Side-chain swaps in a minibinder against an Acinetobacter winged helix-turn-helix protein

The target is a winged helix-turn-helix domain-containing protein from Acinetobacter.

Target sequence: MDHSHIAAFQRFIAVIKAVANLPVATVKEVRNSAIPNLSCRQVQIYLKNLVETGYLRAVGNGSSEYRYYLTEQSKQLFNVTGEQS

Starting binder sequence: MSEAERRELVRERGRMFLAIIKYQLKELGSEEGVRKVDALAERFERELKKVKAEEFDDVLGDFISQLMSVLDAARAQ

The two are predicted to dock like this:
């Protein structure tokens, strides 16, 4: 874990961006795209946080491989990140 | 994008991180932490309304750091 408080915020943003841009957003794909230096278990913590707070939606059916999608709330936030100056 | 639109997006980023930190404080059982971050959020909202676009990132960054400090203190308990 980086000592910077901003780094934690940036990792959450990177996870949302990865879900927005991946054809299929599984834990492994999100890790590889957003924060490859962390384990999949660590990435699951970020994803769970975002699901529980309403920024992502998780879909699965007993196969235990979840796919993640943006909620309406996050789609608005995604538009912002696409306009970086 | 207009200044008003950029202000709204900064506000939404702040709200996102607030929700994330509150979730973690609730998992820790830190009711005091939750009250502190709600108070910080009210100040963030007020301050963001007062500043010009060149200040938006600074206001957001200060808020993020304040939220992390509350979480760090709660974890130390």
């Amino acid at each position: 874990m980086d000592h910077s408080h901003i780094a934690a915020f940036q990792r959450f943003i990177a996870v949302i961006k990865a879900v927005a841009n991946l054809p299929v957003a599984t834990v492994k794909e999100v890790r590889n795209s957003a924060i490859p230096n962390l384990s999949c278990r660590q990435v699951q913590i970020y994803l769970k946080n975002l699901v529980e707070t309403g920024y992502l939606r998780a879909v699965g059916n007993g196969s235990s491989e979840y796919r993640y999608y943006l909620t309406e709330q996050s789609k608005q936030l995604f538009n912002v990140t696409g306009e970086q100056s | 994008m207009s200044e008003a639109e950029r202000r709204e997006l900064v506000r939404e980023r702040g709200r996102m991180f607030l929700a994330i930190i509150k979730y973690q404080l609730k998992e820790l059982g830190s009711e005091e932490g939750v009250r502190k971050v709600d108070a910080l959020a009210e100040r963030f909202e007020r301050e963001l309304k007062k500043v010009k676009a060149e200040e938006f990132d600074d206001v957001l960054g200060d808020f993020i750091s304040q939220l992390m400090s509350v979480l760090d203190a709660a974890r130390a308990q």

All structures here are computed, and every effect on binding is an estimate that has not been tested by experiment.

The first variant, Arg13Gln + Ile64Val + Ser65Asp, is predicted to bind more strongly than the starting design. On binder helix 1, Arg13 lies against target Phe9 and Leu77, whereas the shorter, neutral glutamine keeps only Phe9. On helix 3, Val64 retains the isoleucine's contacts with target Ile6 and Phe9 and adds His5, which position 65 only grazes as either serine or aspartate. Binder Ile20 also gains contact with target Asn49. No single swap can be credited, and the variant becomes the template, the design on which further swaps are made.

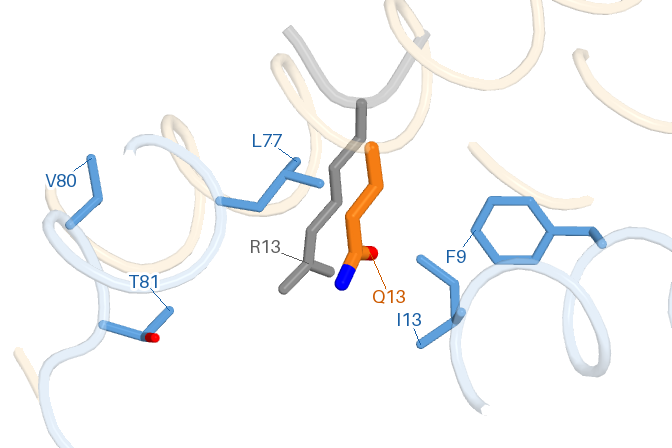
Arg13Gln near target Phe9, Ile13 and Leu77, with the old side chain in gray, the new one in orange and target residues in blue. Here and below, any dashes link polar atoms that lie close in one sampled model; some don't hold up in repeat predictions, and the text doesn't count them.

The Glu8Arg + Ser69Thr variant gains predicted affinity. Neither original residue has a lasting contact with the target. Arg8 on helix 1 now brushes target Gln76, Thr69 on helix 3 brushes target His5, and the backbone of binder Asp65 forms a hydrogen bond to that histidine. The gain may come from a closer fit at the edges of the interface, although such light contacts explain little. Both swaps enter the template.

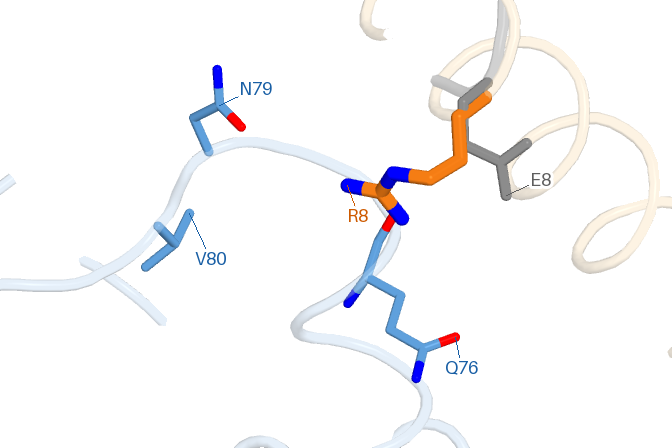
Glu8Arg beside target Gln76, Asn79 and Val80.

Leu9Gln + Gly61Ala + Leu71Lys seems, in the model, to help binding. On helix 1, Leu9 rests against target Phe78, while glutamine only skims target Glu83. On helix 3, position 61 stays in marginal contact with target Ile6, position 71 stays clear of the target, and the backbone hydrogen bond from Asp65 disappears. These contacts do not account for the gain. Alanine favors a helix more than glycine does, and lysine suits solvent better than leucine, so the benefit may lie in the binder's own fold. All three swaps are carried forward.

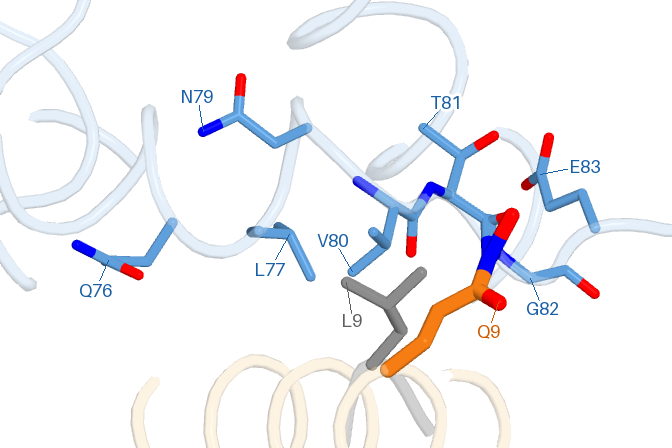
Leu9Gln with target Gln76, Leu77 and the stretch from Asn79 to Glu83.

The computed effect of Met16Ile + Val64Leu on binding, judged against the template, is a large reduction. Met16 on helix 1 reaches among target Phe9, Ile13, Tyr55 and Leu77. Isoleucine keeps Tyr55 and Leu77 and meets the target's Ile16, but loses Phe9 and Ile13, and binder Gln13 also parts from target Ile13. Leu64 contacts target Ile6 and Phe9 as valine does. Flexible methionine plausibly fits this hydrophobic patch better than a branched side chain, though extra bulk at position 64 could contribute. The template is unchanged.

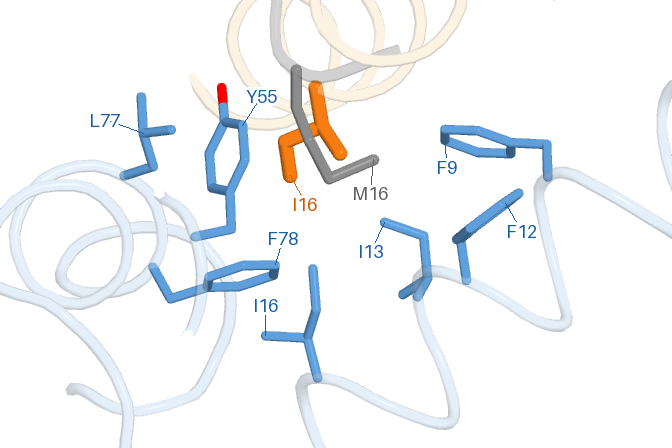
Met16Ile among target Phe9, Ile13, Ile16, Tyr55 and Leu77.

As predicted here, Phe17Ile + Asp65Leu + Asp72Ser would make binding much weaker. Phe17 on helix 1 sits against the rings of target Phe9 and Phe12, while Asp65 and Asp72 on helix 3 hydrogen bond to target His5. None of the replacements holds a stable contact. The binder shifts on the target, separating its Gln13 from target Ile13 and breaking the hydrogen bond between its Gln24 and target Asn49. Aromatic packing and polar contacts vanish together, so their shares of the loss cannot be separated. The swaps are discarded.

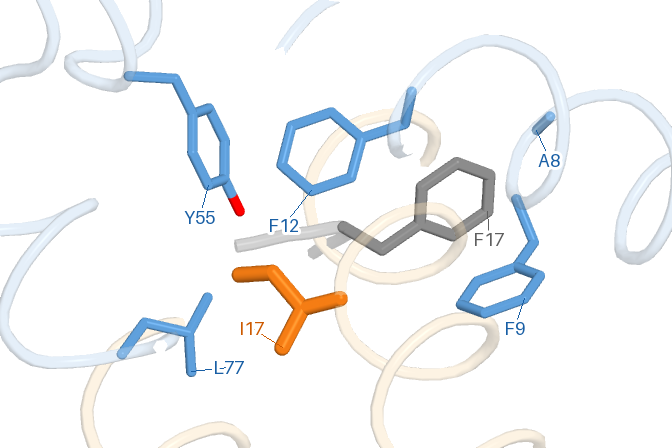
Phe17Ile facing target Ala8, Phe9 and Phe12.

The Met68Tyr + Thr69Asn variant loses affinity in the prediction and is set aside. Both positions lie on helix 3 and keep their partners: tyrosine covers target His5 and Ala8 as methionine does, and asparagine remains at the fringe of His5. The contacts therefore give no clear cause. A rigid ring may fit this surface less well, or asparagine may weaken the helix.

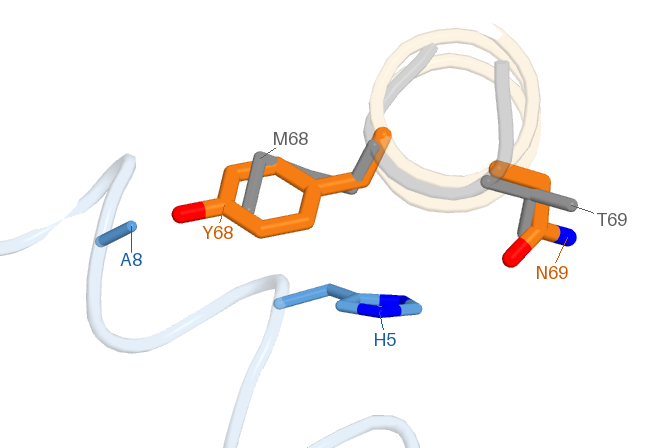
Met68Tyr + Thr69Asn next to target His5 and Ala8.

Gln9Phe + Ala61Trp seems not to matter for predicted binding. In place of glutamine's glancing contact with target Glu83, phenylalanine spreads over target Gln76, Leu77, Phe78 and Asn79. Tryptophan lies against target Met1 and Ile6, where alanine scarcely reaches Ile6, and binder Asp65 gains a hydrogen bond to the backbone of target Asp2. The wider footprint brings no net benefit, perhaps because these peripheral surfaces bury large rings poorly. The template stays as it is.

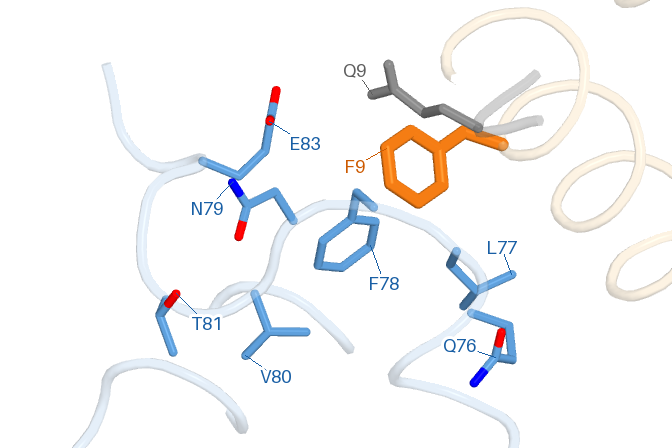
Gln9Phe alongside target Gln76, Leu77, Phe78 and Asn79.

The modeled effect of Gln9Leu + Gln13Arg + Asp65Ser, which restores three starting residues, is neutral. Leu9 leaves target Glu83 for Leu77 and Phe78, and Ser65 preserves the hydrogen bond to target His5. Arg13 keeps target Phe9 and Ile13 and adds both packing and a backbone hydrogen bond with Leu77. Binder Glu5 and Arg8 also bond to the target backbone, at Val80 and Phe78 respectively. However, Arg13 comes close to target Lys17, and repulsion between these positive charges may offset the additions. The reversions are not adopted.

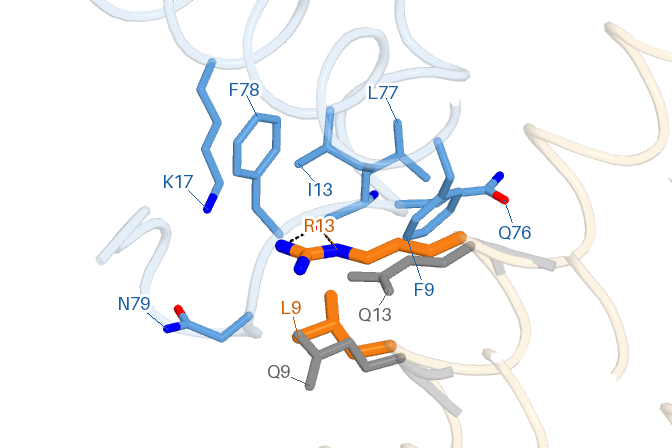
Gln13Arg + Gln9Leu with target Phe9, Ile13, Lys17, Leu77 and Phe78.

According to the prediction, Glu12Ala + Arg15Gln + Asp65His would leave binding about the same. On helix 1, Ala12 maintains the glutamate's contact with target Leu77 and adds Gln76, while Gln15, like arginine, only grazes target Tyr55. His65 takes over the hydrogen bond to target His5. Binder Gln9 now meets target Leu77, and binder Met16 reaches target Ile16 and bonds through its backbone to Tyr55. None of the three charges removed appears essential, but the template is retained.

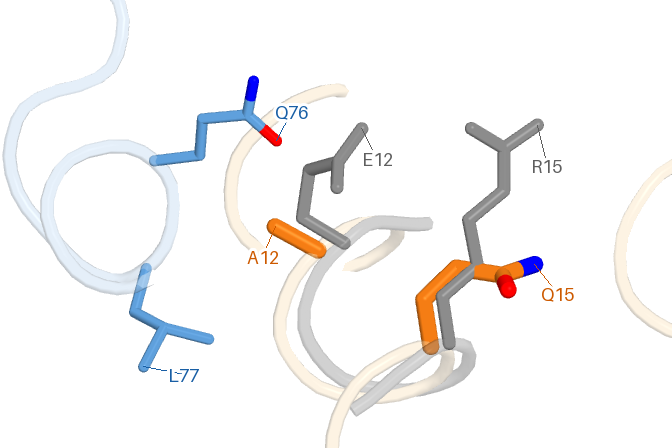
Glu12Ala + Arg15Gln shown with target Gln76 and Leu77.

The Gln9His + Asp57Thr + Asp65Ala variant loses a great deal of predicted affinity and is dropped. In the template, Gln9 lightly touches target Glu83, Asp57 on helix 3 has no regular partner, and Asp65 bonds to target His5. The variant cannot be placed reliably on the target, so its contacts are unknown. An alanine side chain cannot hydrogen bond, unlike the serine and histidine tolerated at position 65, which offers one possible cause without excluding the other swaps.

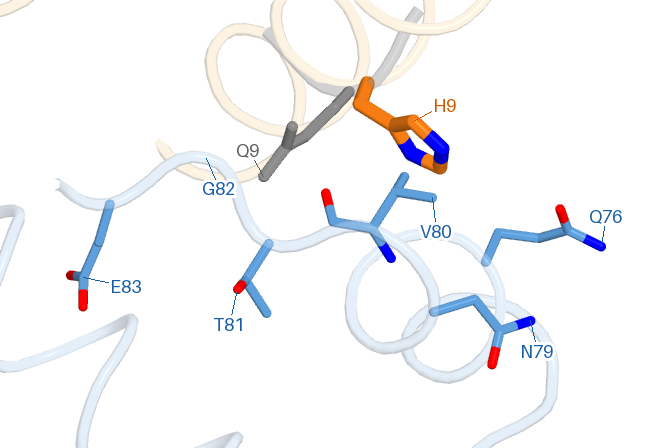
Gln9His, laid onto the template's pose, near target Gln76, Asn79 and Glu83.

Phe17Tyr + Tyr23Trp + Leu60Val seems to hurt modeled binding severely. Tyr17 keeps target Phe9 but loses Phe12, and the shorter Val60 on helix 3 no longer reaches Phe9. On helix 1, Trp23 still lies over target Asn49, Glu52 and Thr53 but lacks the tyrosine's hydrogen bond to Lys48. Binder Val64 gains contact with target His5, while binder Asp72 loses its bond there. Poorer packing around the target's phenylalanines is a likely contributor, since a hydroxyl is costly to bury in a nonpolar site. None of the swaps is kept.

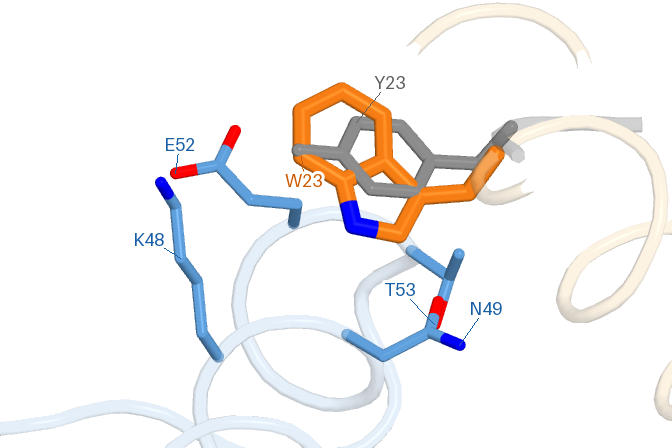
Tyr23Trp opposite target Lys48, Asn49, Glu52 and Thr53.

Against the template, the predicted effect of Arg6Ile + Leu60Ile is neutral. Position 6 on helix 1 makes no lasting contact in either form, and Ile60 meets target Phe9 just as leucine does. Binder Gln9 adds a hydrogen bond to the backbone of target Phe78, and binder Met16 adds contact with target Ile16. Position 60 appears to accept different branching when size is preserved. The template does not change.

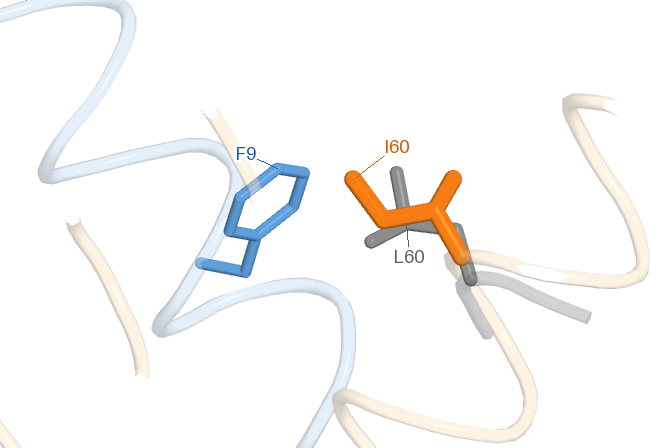
Leu60Ile beside target Phe9.

On this prediction, Arg6Ala + Ile20Val + Tyr23Arg would make little difference to binding. Position 6 remains out of contact, and Val20 on helix 1 preserves the isoleucine's packing with target Phe12 and Asn49. Arg23 gives up the bond to target Lys48 and the contact with Asn49, but stays against Glu52 and Thr53 and forms a salt bridge with Glu52. Binder Met16 meanwhile extends to target Phe12, Ile16 and Leu50. The new interactions may compensate for the lost ones, and the template stands.

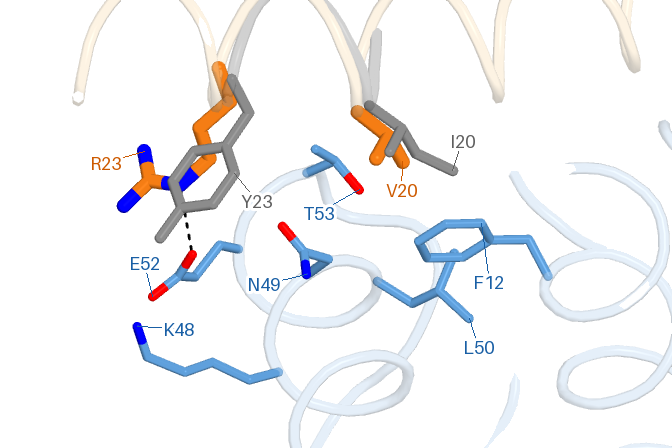
Tyr23Arg + Ile20Val with target Phe12, Lys48, Asn49, Glu52 and Thr53.

The Arg15Pro + Phe17Asp + Glu27Asp variant suffers a large loss of computed affinity. No dependable bound arrangement emerges, so any explanation rests on the template, where all three positions lie on helix 1. Arg15 hardly engages target Tyr55, but proline tends to break a helix. Asp17 would put a charge against target Phe9 and Phe12, and Asp27 may be too short to keep the glutamate's salt bridge with target Lys48. Any of these could be damaging, and all are rejected.

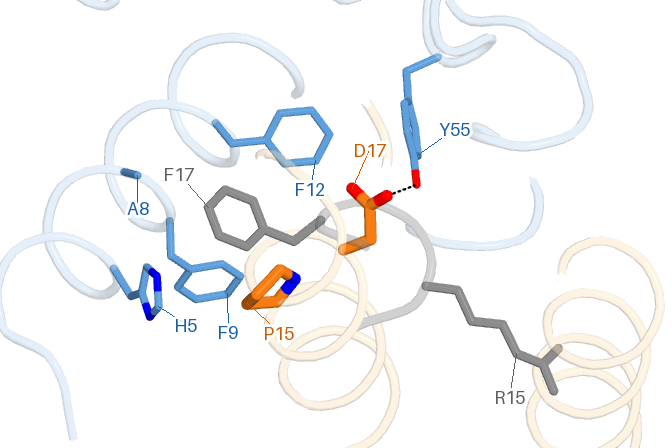
Phe17Asp + Arg15Pro with target Phe9, Phe12 and Tyr55.

Arg8Asn + Phe17Leu + Asp65Leu appears in the model to hurt binding greatly. Asn8 loses the arginine's faint contact with target Gln76. Leu17 holds target Phe9 but not Phe12, and Leu65 merely brushes target Asp2 and His5, without the aspartate's hydrogen bond. Leucine thus joins isoleucine and tyrosine in missing Phe12, which suggests that position 17 needs phenylalanine's particular shape and nonpolar ring, although the accompanying swaps prevent a firm assignment. The template is kept.

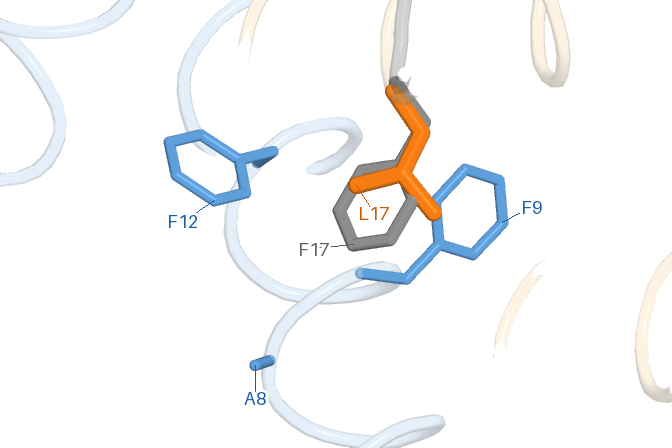
Phe17Leu near target Ala8, Phe9 and Phe12.

The expected effect of Arg8Glu + Val51Ala + Phe63His on binding is neutral. Glu8 loses the light touch on target Gln76, while position 51 in a binder loop and position 63 on helix 3 have no persistent target contact before or after. The result suggests that Arg8 is dispensable in this background, even though it arrived in an improved variant. These swaps are not carried forward.

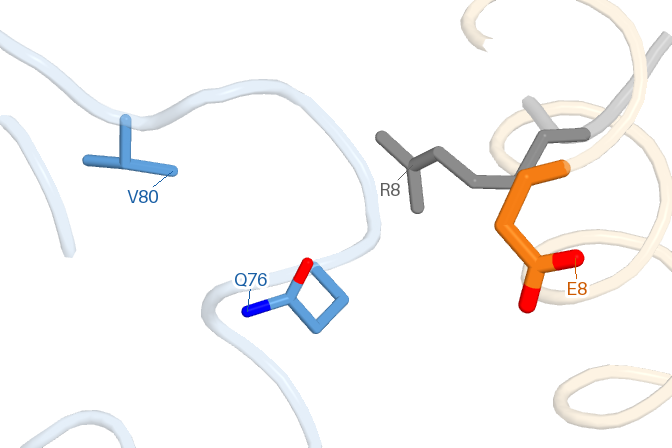
Arg8Glu shown with target Gln76 and Val80.

By the model's estimate, Glu12Ala + Arg15Gln would make binding essentially no different. As before, alanine keeps target Leu77 and adds Gln76, position 15 stays at the margin of target Tyr55, and binder Met16 gains target Ile16. Because this pair is neutral both with and without Asp65His, histidine seems an adequate substitute for aspartate at position 65. The pair is not taken up.

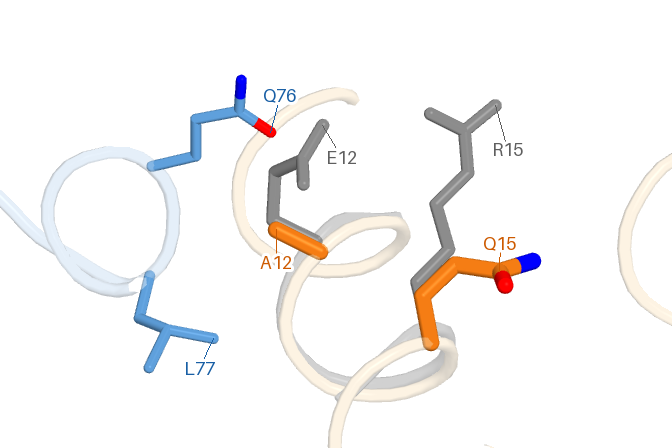
Glu12Ala + Arg15Gln in the vicinity of target Gln76 and Leu77.

The Glu12Lys + Ile20Gly + Asp57Leu variant falls sharply in predicted affinity and is discarded. In the template, Glu12 lies against target Leu77, Ile20 against target Phe12 and Asn49, and Asp57 has no stable contact. The variant's position on the target is too uncertain to describe. Glycine would remove the packing that valine preserves and could loosen helix 1, making it a plausible cause. Yet both variants that replace Asp57 fare badly, so an indirect role for that residue remains possible, as does a cost from the charge reversal at position 12.

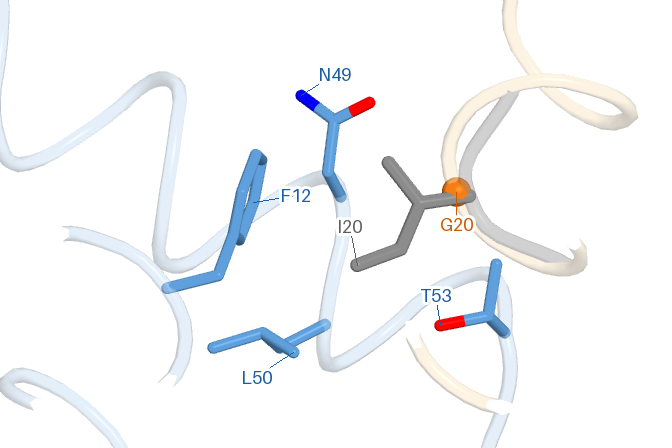
Ile20Gly, laid onto the template's pose, with target Phe12, Asn49, Leu50 and Thr53.

The best design overall is the third variant, which carries Glu8Arg + Leu9Gln + Arg13Gln + Gly61Ala + Ile64Val + Ser65Asp + Ser69Thr + Leu71Lys. Its interface is modeled with confidence, and it is predicted to bind far better than the starting design.

Final binder sequence: MSEAERRRQVREQGRMFLAIIKYQLKELGSEEGVRKVDALAERFERELKKVKAEEFDDVLADFVDQLMTVKDAARAQ

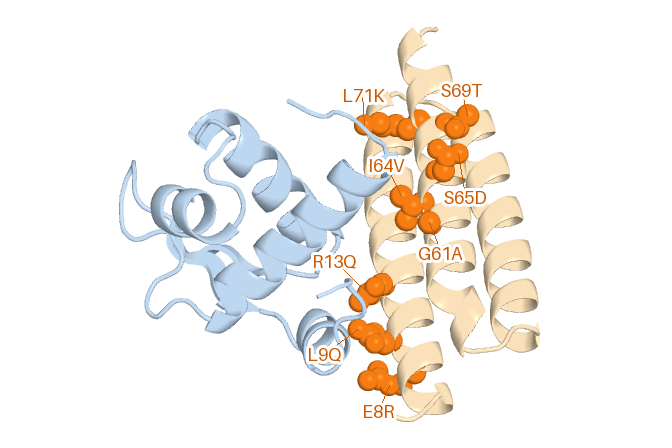
The whole final complex, with the target in pale blue, the binder in pale orange and side chains that differ from the start as orange spheres.

The predictions favor a binder that covers the target's hydrophobic surface around Phe9 and Phe12, although each preference is inferred from swaps made in groups. On binder helix 1, this means phenylalanine at 17 to meet both rings, flexible methionine at 16 to span target Phe9, Ile13, Tyr55 and Leu77, and isoleucine or valine at 20. Helix 3 completes the packing with leucine or isoleucine at 60, compact valine at 64 and methionine at 68.

Around this core, the models favor polar partners: hydrogen-bonding side chains at binder positions 65 and 72 for target His5, binder Gln24 for target Asn49, and binder Glu27 for target Lys48. Aspartate, serine and histidine all serve at 65, and tyrosine or arginine at 23, while glutamine at 13 avoids a like charge near target Lys17. Large rings at binder positions 9 and 61 add contact without predicted gain. The changes to avoid are those that replace Phe17, put a branched residue at 16, strip side chains from the core, leave position 65 unable to hydrogen bond, or introduce proline or glycine along the binding stretch of helix 1.